Scientist: The binder covers a largely hydrophobic stretch of helices and adjoining loop on an ATP-binding cassette domain-containing protein from Bacillales.

The target sequence: HKTIEDNVAFGLKMQKVGKKKRLNAARSMLDHVGLSGFGRRFPEELSGGQQQRVALARALVANPRVLLMDEPFSALDKKKKKQR

The starting nanobody: EVQLVESGGGLVEAGGSLRLSCVASGLTSDLVIMAWFRQVPGQEREFVSHINVVIGITYYADSVKGRFTISRDNAKNAMYLQMNELKPDDTAVYYCAAATLERLLRRGGGSPAFWGQGTQVTVSS

Folding the sequences together gives this model.
């Protein structure tokens, strides 16, 4: 299992950004979305609202499509809720 | 209300350069992301570049990598796109887009992005 900061940094890892730089960026994004100090935790330790903020942070790090989404927060959350 | 104003477009010969500017005004909270998109009439709006304002990391469409550089001036809430080695295929209307964290978290509000009205770039061969 990956920590929260590893999950947020995933897109940067795929772009071959070095570990130190991508984890620092992930921590900065987590601070910005109101999850300061959560980087070393695991997803199962988070509330649903906290998981939504992690998903947004992950998207903001690597996914420009966030700007084109009609409801990016709800869309990220709805994907998890509607999976069977 | 937030307004984004693009400038710097024009006519340039292939191989030339242009620098686009986007200035944001009316902000009530800090921007998280700013981006450039472009559109050719009759086609869908195409991603060009974005900058994550929080972490300073930039992204580029494959078609512009190595030729275009996005940058930002936090003091002026301004973003720039330096376009070098321009090709006729770069001809389009270029739009600035931006979002705040508050907008991205808002439910039921439609698209989170603020958009400019665009600036025309025409590259002649």
């Amino acid at each position: 299992h990956k920590t929260i900061e590893d999950n947020v940094a995933f897109g940067l890892k795929m772009q071959k950004v070095g570990k130190k730089k991508r984890l620092n960026a992930a921590r900065s994004m987590l601070d910005h979305v109101g999850l300061s100090g959560f980087g070393r935790r695991f997803p199962e330790e988070l509330s649903g609202g906290q998981q939504q903020r992690v998903a947004l942070a992950r998207a903001l790090v690597a996914n420009p499509r966030v700007l084109l989404m009609d409801e990016p927060f709800s869309a990220l959350d709805k994907k998890k809720k509607k999976q069977r | 209300e937030v307004q984004l104003v693009e400038s710097g477009g024009g006519l340039v010969e292939a191989g030339g350069s242009l620098r686009l500017s986007c200035v944001a005004s009316g902000l009530t909270s800090d921007l998280v992301i700013m981006a450039w998109f472009r559109q050719v009439p009759g086609q869908e709006r195409e991603f060009v570049s974005h900058i994550n304002v929080v972490i300073g990391i930039t992204y580029y469409a494959d078609s512009v990598k190595g030729r275009f550089t996005i940058s930002r001036d936090n003091a002026k809430n301004a973003m720039y796109l330096q376009m070098n080695e321009l090709k006729p295929d770069d001809t389009a209307v270029y739009y600035c887009a931006a979002a705040t964290l508050e907008r991205l978290l808002r439910r039921g509000g439609g698209s989170p992005a603020f958009w400019g009205q665009g600036t025309q770039v025409t590259v002649s061969s």

What holds them together?

Colleague: The nanobody's CDR2 lies against target Ala25, Met29 and Pro64, its CDR3 against target Leu56, Leu60 and Asp70, and its framework against target Leu68. Numbering runs sequentially along each chain, without an antibody scheme. Every structure and outcome here is computed, and no binding has been measured.

Scientist: Take p.Val32Gln + p.Asn52Ile. Binder Val32 rests on target Leu60, and Asn52 hydrogen-bonds to that leucine's backbone. What happens?

Colleague: The pair is predicted to be severely damaging, with no reliable binding mode. Isoleucine's side chain cannot hydrogen-bond, which may matter, though glutamine could share the blame.

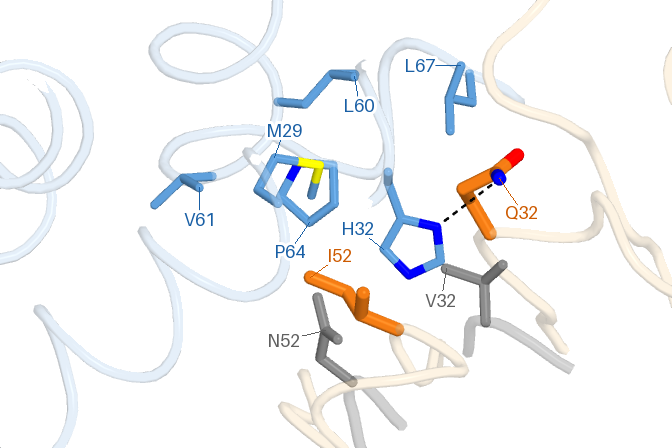
Mutations p.Asn52Ile + p.Val32Gln near target His32 and Leu60, with old side chains gray, new ones orange and target residues blue. Each close-up shows one of several predicted models, with close polar atoms joined by dashes; the text follows the consensus of the predictions, so the two can differ.

Scientist: What about p.Leu104Met + p.Gly110Leu + p.Pro112Leu? In CDR3, Leu104 contacts target Leu56 and Leu60, Gly110 grazes target Met69 to Glu71, and Pro112 meets target Pro72.

Colleague: Predicted affinity is higher, making this the running best. The binder repositions, with Met104 keeping the old partners and Leu112 meeting target Leu67 and Met69. Leu110 reaches target Ala59, Leu60, Leu67 and Leu76, and its backbone bonds to target Asp70 and Glu71. Burying more hydrophobic surface probably helps, though no mutation is isolated.

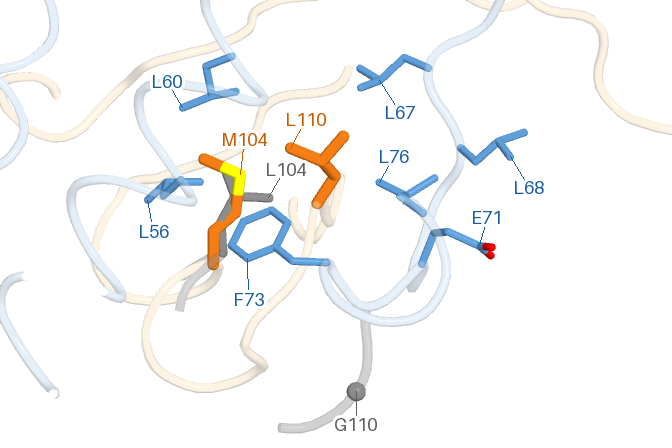
Mutations p.Gly110Leu + p.Leu104Met near target Leu56, Leu60 and Leu67, with the old binder overlaid on the new pose.

Scientist: And p.Val32Ser + p.Met104Leu, where binder Val32 touches target Leu60, and Met104 both Leu56 and Leu60?

Colleague: This is predicted to be beneficial and becomes the running best. The pose adjusts, and restored Leu104 contacts the same leucines. Ser32 still touches target Leu60 and adds a hydrogen bond to target His32, so a small hydroxyl plausibly suits this polar edge.

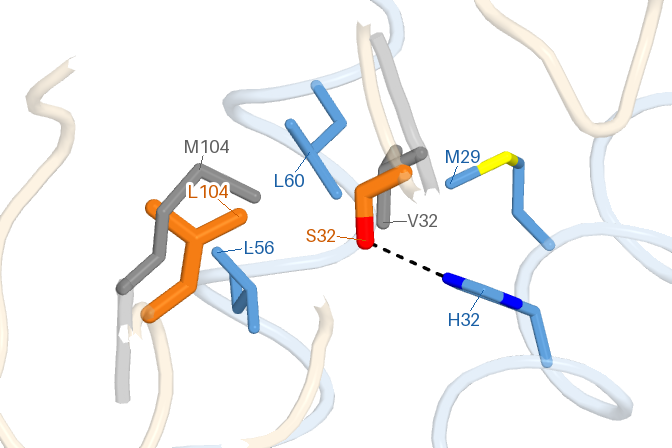
Mutations p.Val32Ser + p.Met104Leu beside target His32, Leu56 and Leu60.

Scientist: Consider p.Ile57Tyr + p.Leu110Gly + p.Leu112Ala. Binder Ile57 meets target Leu12, Leu110 covers target Ala59, Leu60 and Leu67, and Leu112 now touches target Leu68.

Colleague: That variant is inferior by the score. Tyr57 retains target Leu12, but in the altered pose Gly110 has no stable partner and Ala112 only brushes target Leu67. Shrinking both leucines probably leaves hydrophobic surface uncovered.

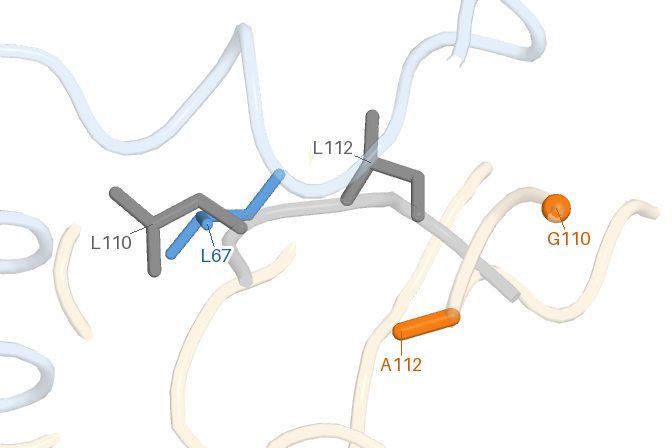
Mutations p.Leu110Gly + p.Leu112Ala near target Leu67, with the old binder overlaid on the new pose.

Scientist: How does p.Leu104Phe + p.Arg107Pro + p.Leu110Val fare? Binder Leu104 and Leu110 share target Leu60, while Arg107 has no lasting contact.

Colleague: It is predicted to be strongly deleterious, and no dependable pose emerges. The ring might crowd the patch, valine might fall short, or proline might distort CDR3.

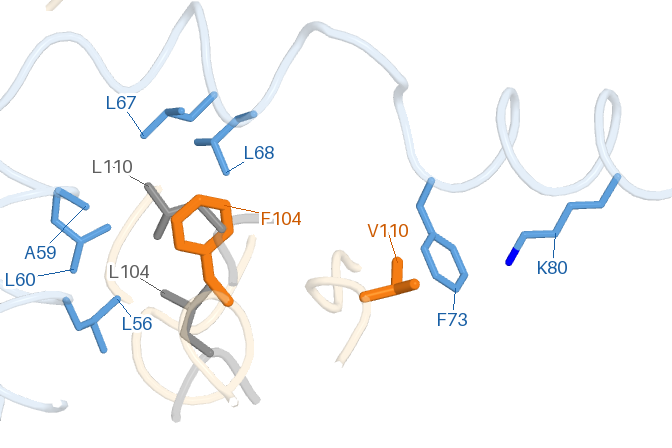
Mutations p.Leu110Val + p.Leu104Phe near target Leu56, Leu60 and Leu67, overlaid on the earlier design's pose.

Scientist: Take p.Ser32Met + p.His50Ala + p.Tyr59Leu. Binder Ser32 bonds to target His32, and His50 and Tyr59 lean on target Pro64. Tyr59 also bonds to target Gln15 and the Val61 and Ala62 backbone.

Colleague: Predicted affinity is lower. As the binder shifts, Met32 keeps only target Leu60, Ala50 loses touch, and Leu59 lies on target Pro64 and Arg65. These nonpolar side chains cannot replace the hydrogen bonds, a likely cost.

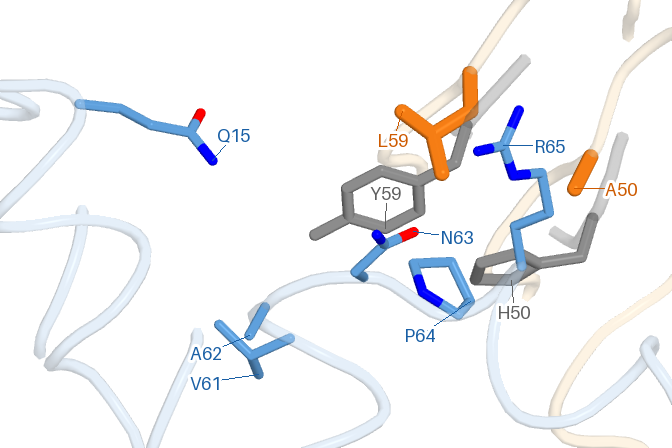
Mutations p.Tyr59Leu + p.His50Ala around target Gln15, Pro64 and Arg65.

Scientist: What of p.Ser32Asp + p.Leu101Gly? Binder Ser32 bonds to target His32, and Leu101 covers target His32 and Val33.

Colleague: The model finds it far inferior by the score and cannot place it confidently. Glycine removes a hydrophobic side chain and aspartate brings charge near target Leu60, so either could be responsible.

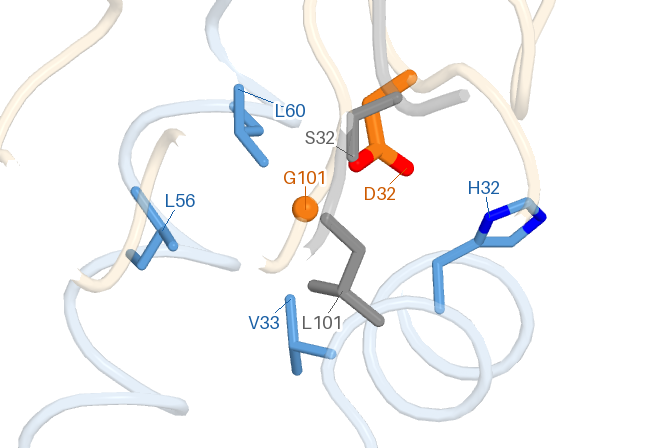
Mutations p.Ser32Asp + p.Leu101Gly near target His32, Val33 and Leu60.

Scientist: Then p.Ile57Leu + p.Tyr59Gln? Binder Ile57 touches target Leu12, and Tyr59 has its hydrogen bonds and lies against target Asn63 and Pro64.

Colleague: This is predicted to be advantageous and takes over as the running best. The pose moves, bringing Leu57 onto target Asn63. Gln59 hydrogen-bonds to target Arg65 and the Asn63 backbone, while binder His50 and Thr58 gain bonds to target Pro64 and Asn63. CDR2 seems to match this loop's polar groups better, though both mutations may contribute.

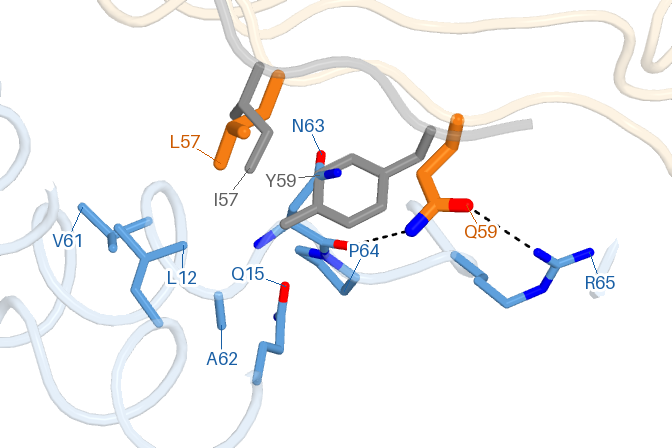
Mutations p.Tyr59Gln + p.Ile57Leu near target Leu12, Asn63 and Arg65.

Scientist: Consider p.Asn52Gly + p.Ile55Phe + p.Leu101Ile. Binder Asn52 bonds to the target Leu60 backbone, Ile55 contacts target Ala25, Met29 and Val61, and Leu101 covers target His32 and Val33.

Colleague: Predicted affinity is much lower, with no trustworthy pose. Losing asparagine's bond is again a suspect, as is fitting a bulky ring against the helices.

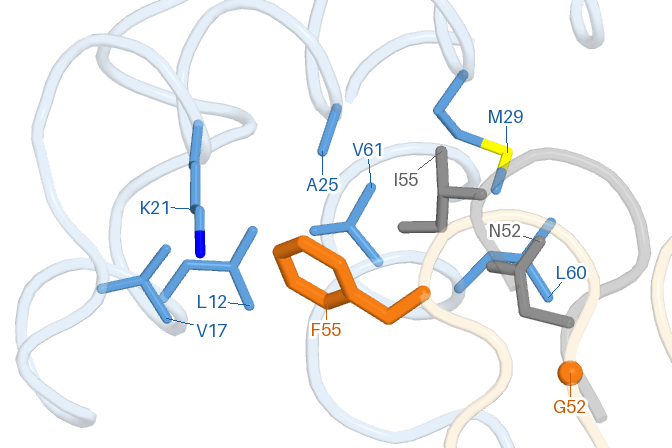
Mutations p.Ile55Phe + p.Asn52Gly near target Ala25, Met29 and Leu60.

Scientist: And p.Gln59Lys + p.Leu110Val + p.Ser111Asp? Binder Gln59 bonds to target Asn63 and Arg65, Leu110 nestles among target Ala59, Leu60, Pro64 and Leu67, and Ser111 skims target Leu68 and Asp70.

Colleague: The combination is predicted to be deleterious. In a changed pose, Lys59 merely rests on target Pro64, Val110 disengages, and Asp111 approaches target Asp70. Lost bonds, lost packing and repulsion between the acids could all contribute.

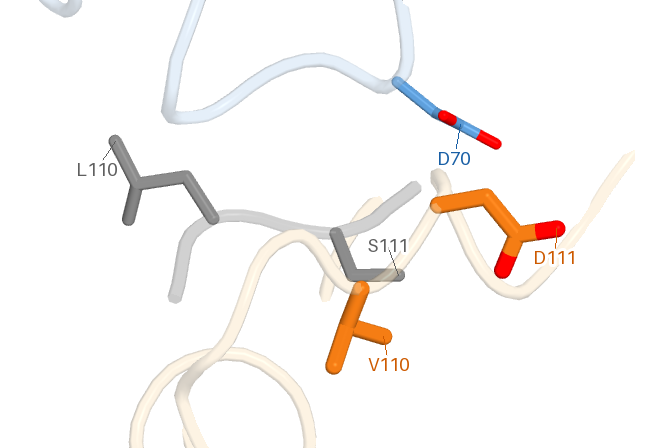
Mutations p.Leu110Val + p.Ser111Asp near target Asp70, with the old binder overlaid on the new pose.

Scientist: What about p.Leu31Lys + p.Leu57Arg + p.Leu110Phe? Binder Leu31 grazes target His32, Leu57 contacts target Asn63, and Leu110 occupies its hydrophobic patch.

Colleague: These are predicted to be highly damaging, leaving the pose uncertain. Phenylalanine may be too bulky, and Arg57 might be repelled by target Arg65.

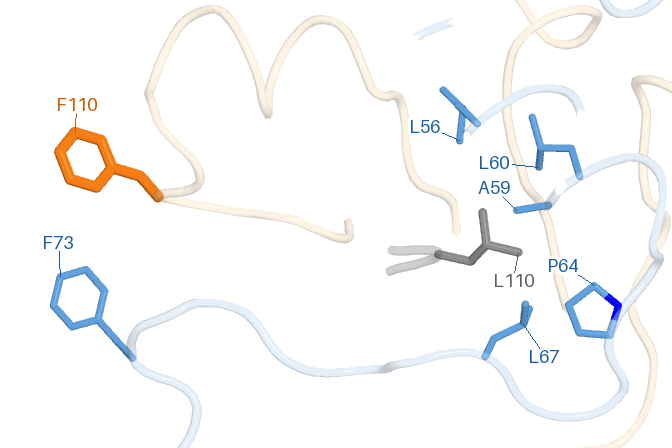
Mutation p.Leu110Phe near target Ala59, Leu60, Pro64 and Leu67, overlaid on the earlier design's pose.

Scientist: Take p.Leu104Val + p.Ser111Arg. Binder Leu104 sits on target Leu56, and Ser111 lightly touches target Leu68 and Asp70.

Colleague: Predicted affinity is sharply lower. Val104 still reaches target Leu56, Arg111 only grazes target Glu71, and binder Phe37 leaves target Met69. Such modest contact changes don't explain so large a drop.

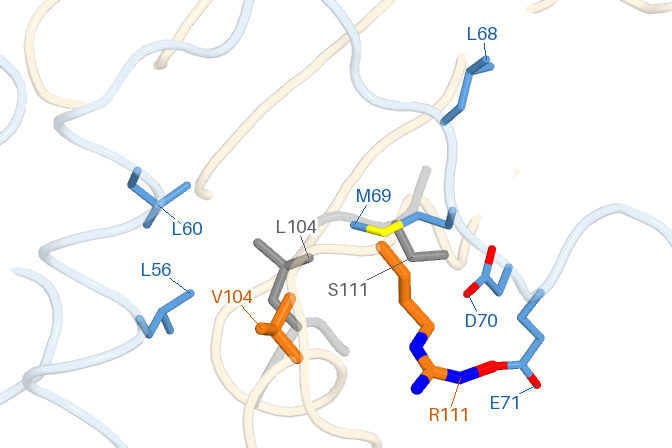
Mutations p.Ser111Arg + p.Leu104Val near target Leu56, Asp70 and Glu71.

Scientist: How about p.Leu31Tyr + p.Arg103Lys? Binder Leu31 brushes target His32, and Arg103 has no stable partner.

Colleague: By the score, it is far inferior. Neither replacement engages further, but the binder moves, losing Ile33's contact with target Leu67 and His50's bond to target Pro64. The effect seems indirect, perhaps through loop shape.

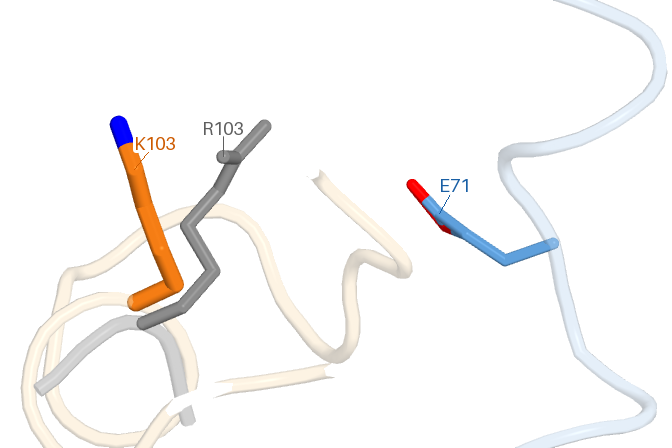
Mutation p.Arg103Lys with target Glu71.

Scientist: And p.Leu31Phe + p.Thr58Asp, with binder Leu31 skimming target His32 and the Thr58 backbone bonded to target Asn63?

Colleague: It is predicted to be damaging. Phe31 still skims the histidine and Asp58 keeps the backbone bond, so the contacts offer no explanation.

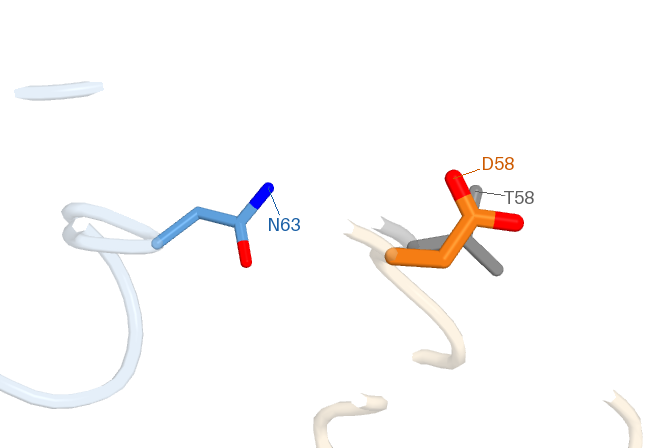
Mutation p.Thr58Asp beside target Asn63.

Scientist: Consider p.Leu31Met + p.Ser32Asn. Binder Leu31 grazes target His32, while Ser32 bonds to it and touches target Leu60.

Colleague: Predicted affinity is far lower, and no convincing complex forms. Asparagine can hydrogen-bond but may be too large here, although the mutation at 31 could matter equally.

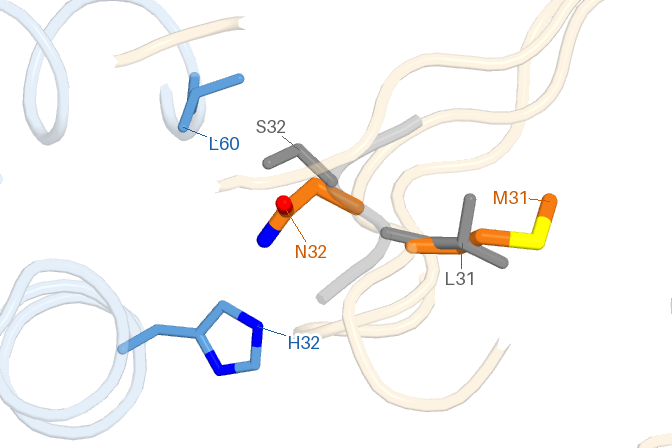
Mutations p.Ser32Asn + p.Leu31Met near target His32 and Leu60.

Scientist: What does p.Asp30Ser + p.Gln59Tyr + p.Leu110Gly do? Binder Asp30 brushes target His32, Gln59 bonds to target Asn63 and Arg65, and Leu110 covers target Leu60 and its neighbors.

Colleague: The result is inferior by the score. The pose changes, with Ser30 still peripheral, Tyr59 only grazing target Arg65 and Gly110 out of contact. Both reversions undo interactions present in the running best, which probably accounts for it.

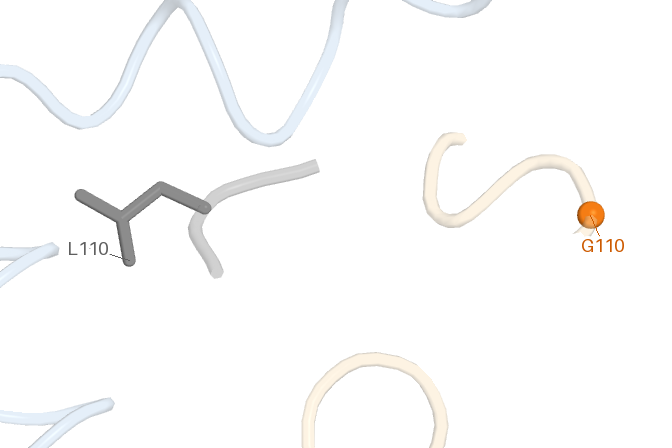
Mutation p.Leu110Gly, with the old binder overlaid on the new pose and no target residue near enough to draw.

Scientist: Take p.Leu104Ile + p.Leu105Trp + p.Leu112Arg. Binder Leu104 and Leu105 contact target Leu56, and Leu105 also Arg53. Leu112 lies on target Leu67 and pairs backbones with Leu68.

Colleague: This is predicted to be severely deleterious. The binder shifts, Ile104 makes only glancing contacts, Trp105 keeps just target Leu56, and Arg112 disengages. A charged side chain likely suits the target Leu67 surface poorly, but the other mutations may also hurt.

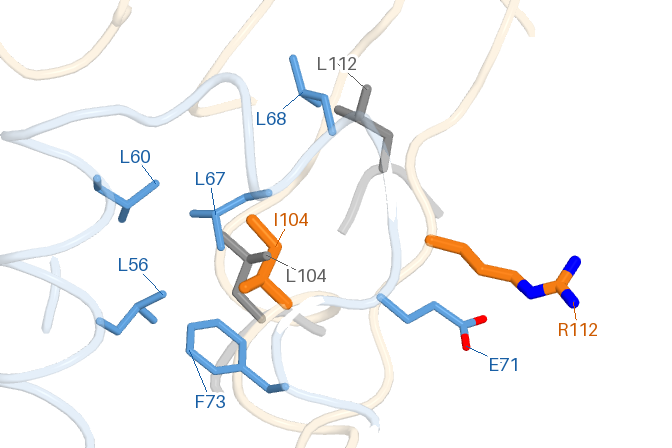
Mutations p.Leu112Arg + p.Leu104Ile near target Leu56, Leu67 and Leu68.

Scientist: And p.Leu57Phe + p.Leu110Glu? Binder Leu57 rests on target Asn63, while Leu110 sits in its patch and pairs backbones with target Leu68.

Colleague: Predicted affinity is much lower. In a new pose, Phe57 meets target Leu12 and Lys21, and Glu110 only brushes target Pro72. Burying a carboxylate is costly, which may drive it from the patch.

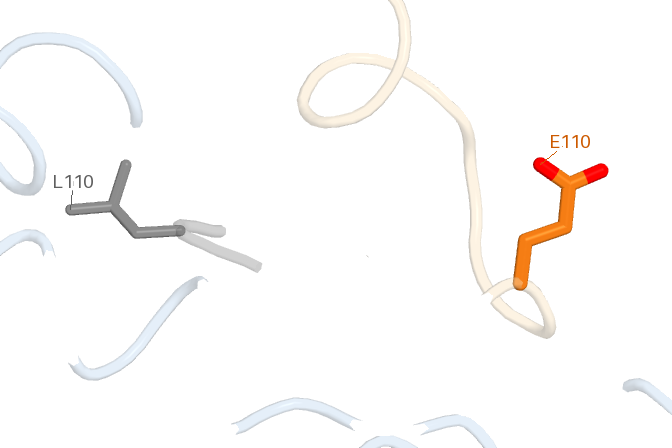
Mutation p.Leu110Glu, with the old binder overlaid on the new pose and no target residue near enough to draw.

Scientist: Which design comes out best overall?

Colleague: The one carrying p.Val32Ser + p.Ile57Leu + p.Tyr59Gln + p.Gly110Leu + p.Pro112Leu. It is far superior to the start by the score, with a confidently predicted interface.

Its sequence: EVQLVESGGGLVEAGGSLRLSCVASGLTSDLSIMAWFRQVPGQEREFVSHINVVIGLTQYADSVKGRFTISRDNAKNAMYLQMNELKPDDTAVYYCAAATLERLLRRGGLSLAFWGQGTQVTVSS

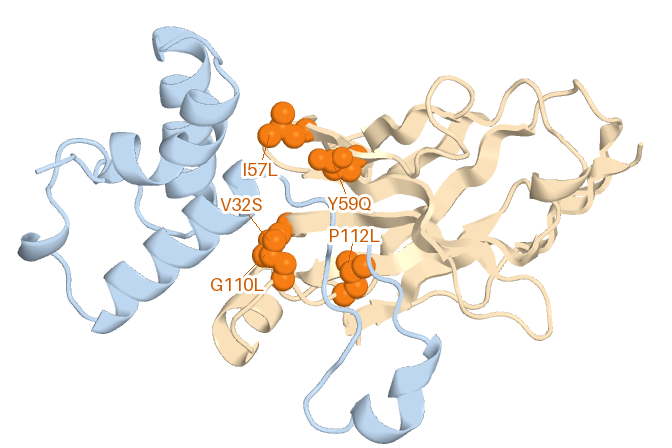
The final complex, with the target pale blue, the binder pale orange and side chains differing from the start as orange spheres.

Scientist: So what does this target want from a binder?

Colleague: The predictions favor aliphatic side chains over its hydrophobic center. Binder Leu110 covers target Ala59, Leu60, Pro64 and Leu67, flanked by Leu104, Leu105 and Leu112, and both 110 and 112 pair backbones with target Leu68. Binder Val54, Ile55 and Leu101 cover the helix running from target Ala25 to Val33.

At the rim they favor hydrogen-bonding groups: binder Ser32 for target His32, Asn52 and His50 for the target Leu60 and Pro64 backbone, and Gln59 for target Asn63 and Arg65.

They disfavor shrinking, enlarging or charging binder Leu110, larger residues at 32, acid beside target Asp70, and replacing Leu31 despite its slight contact. Every variant combines mutations, so each preference for a single position remains an inference.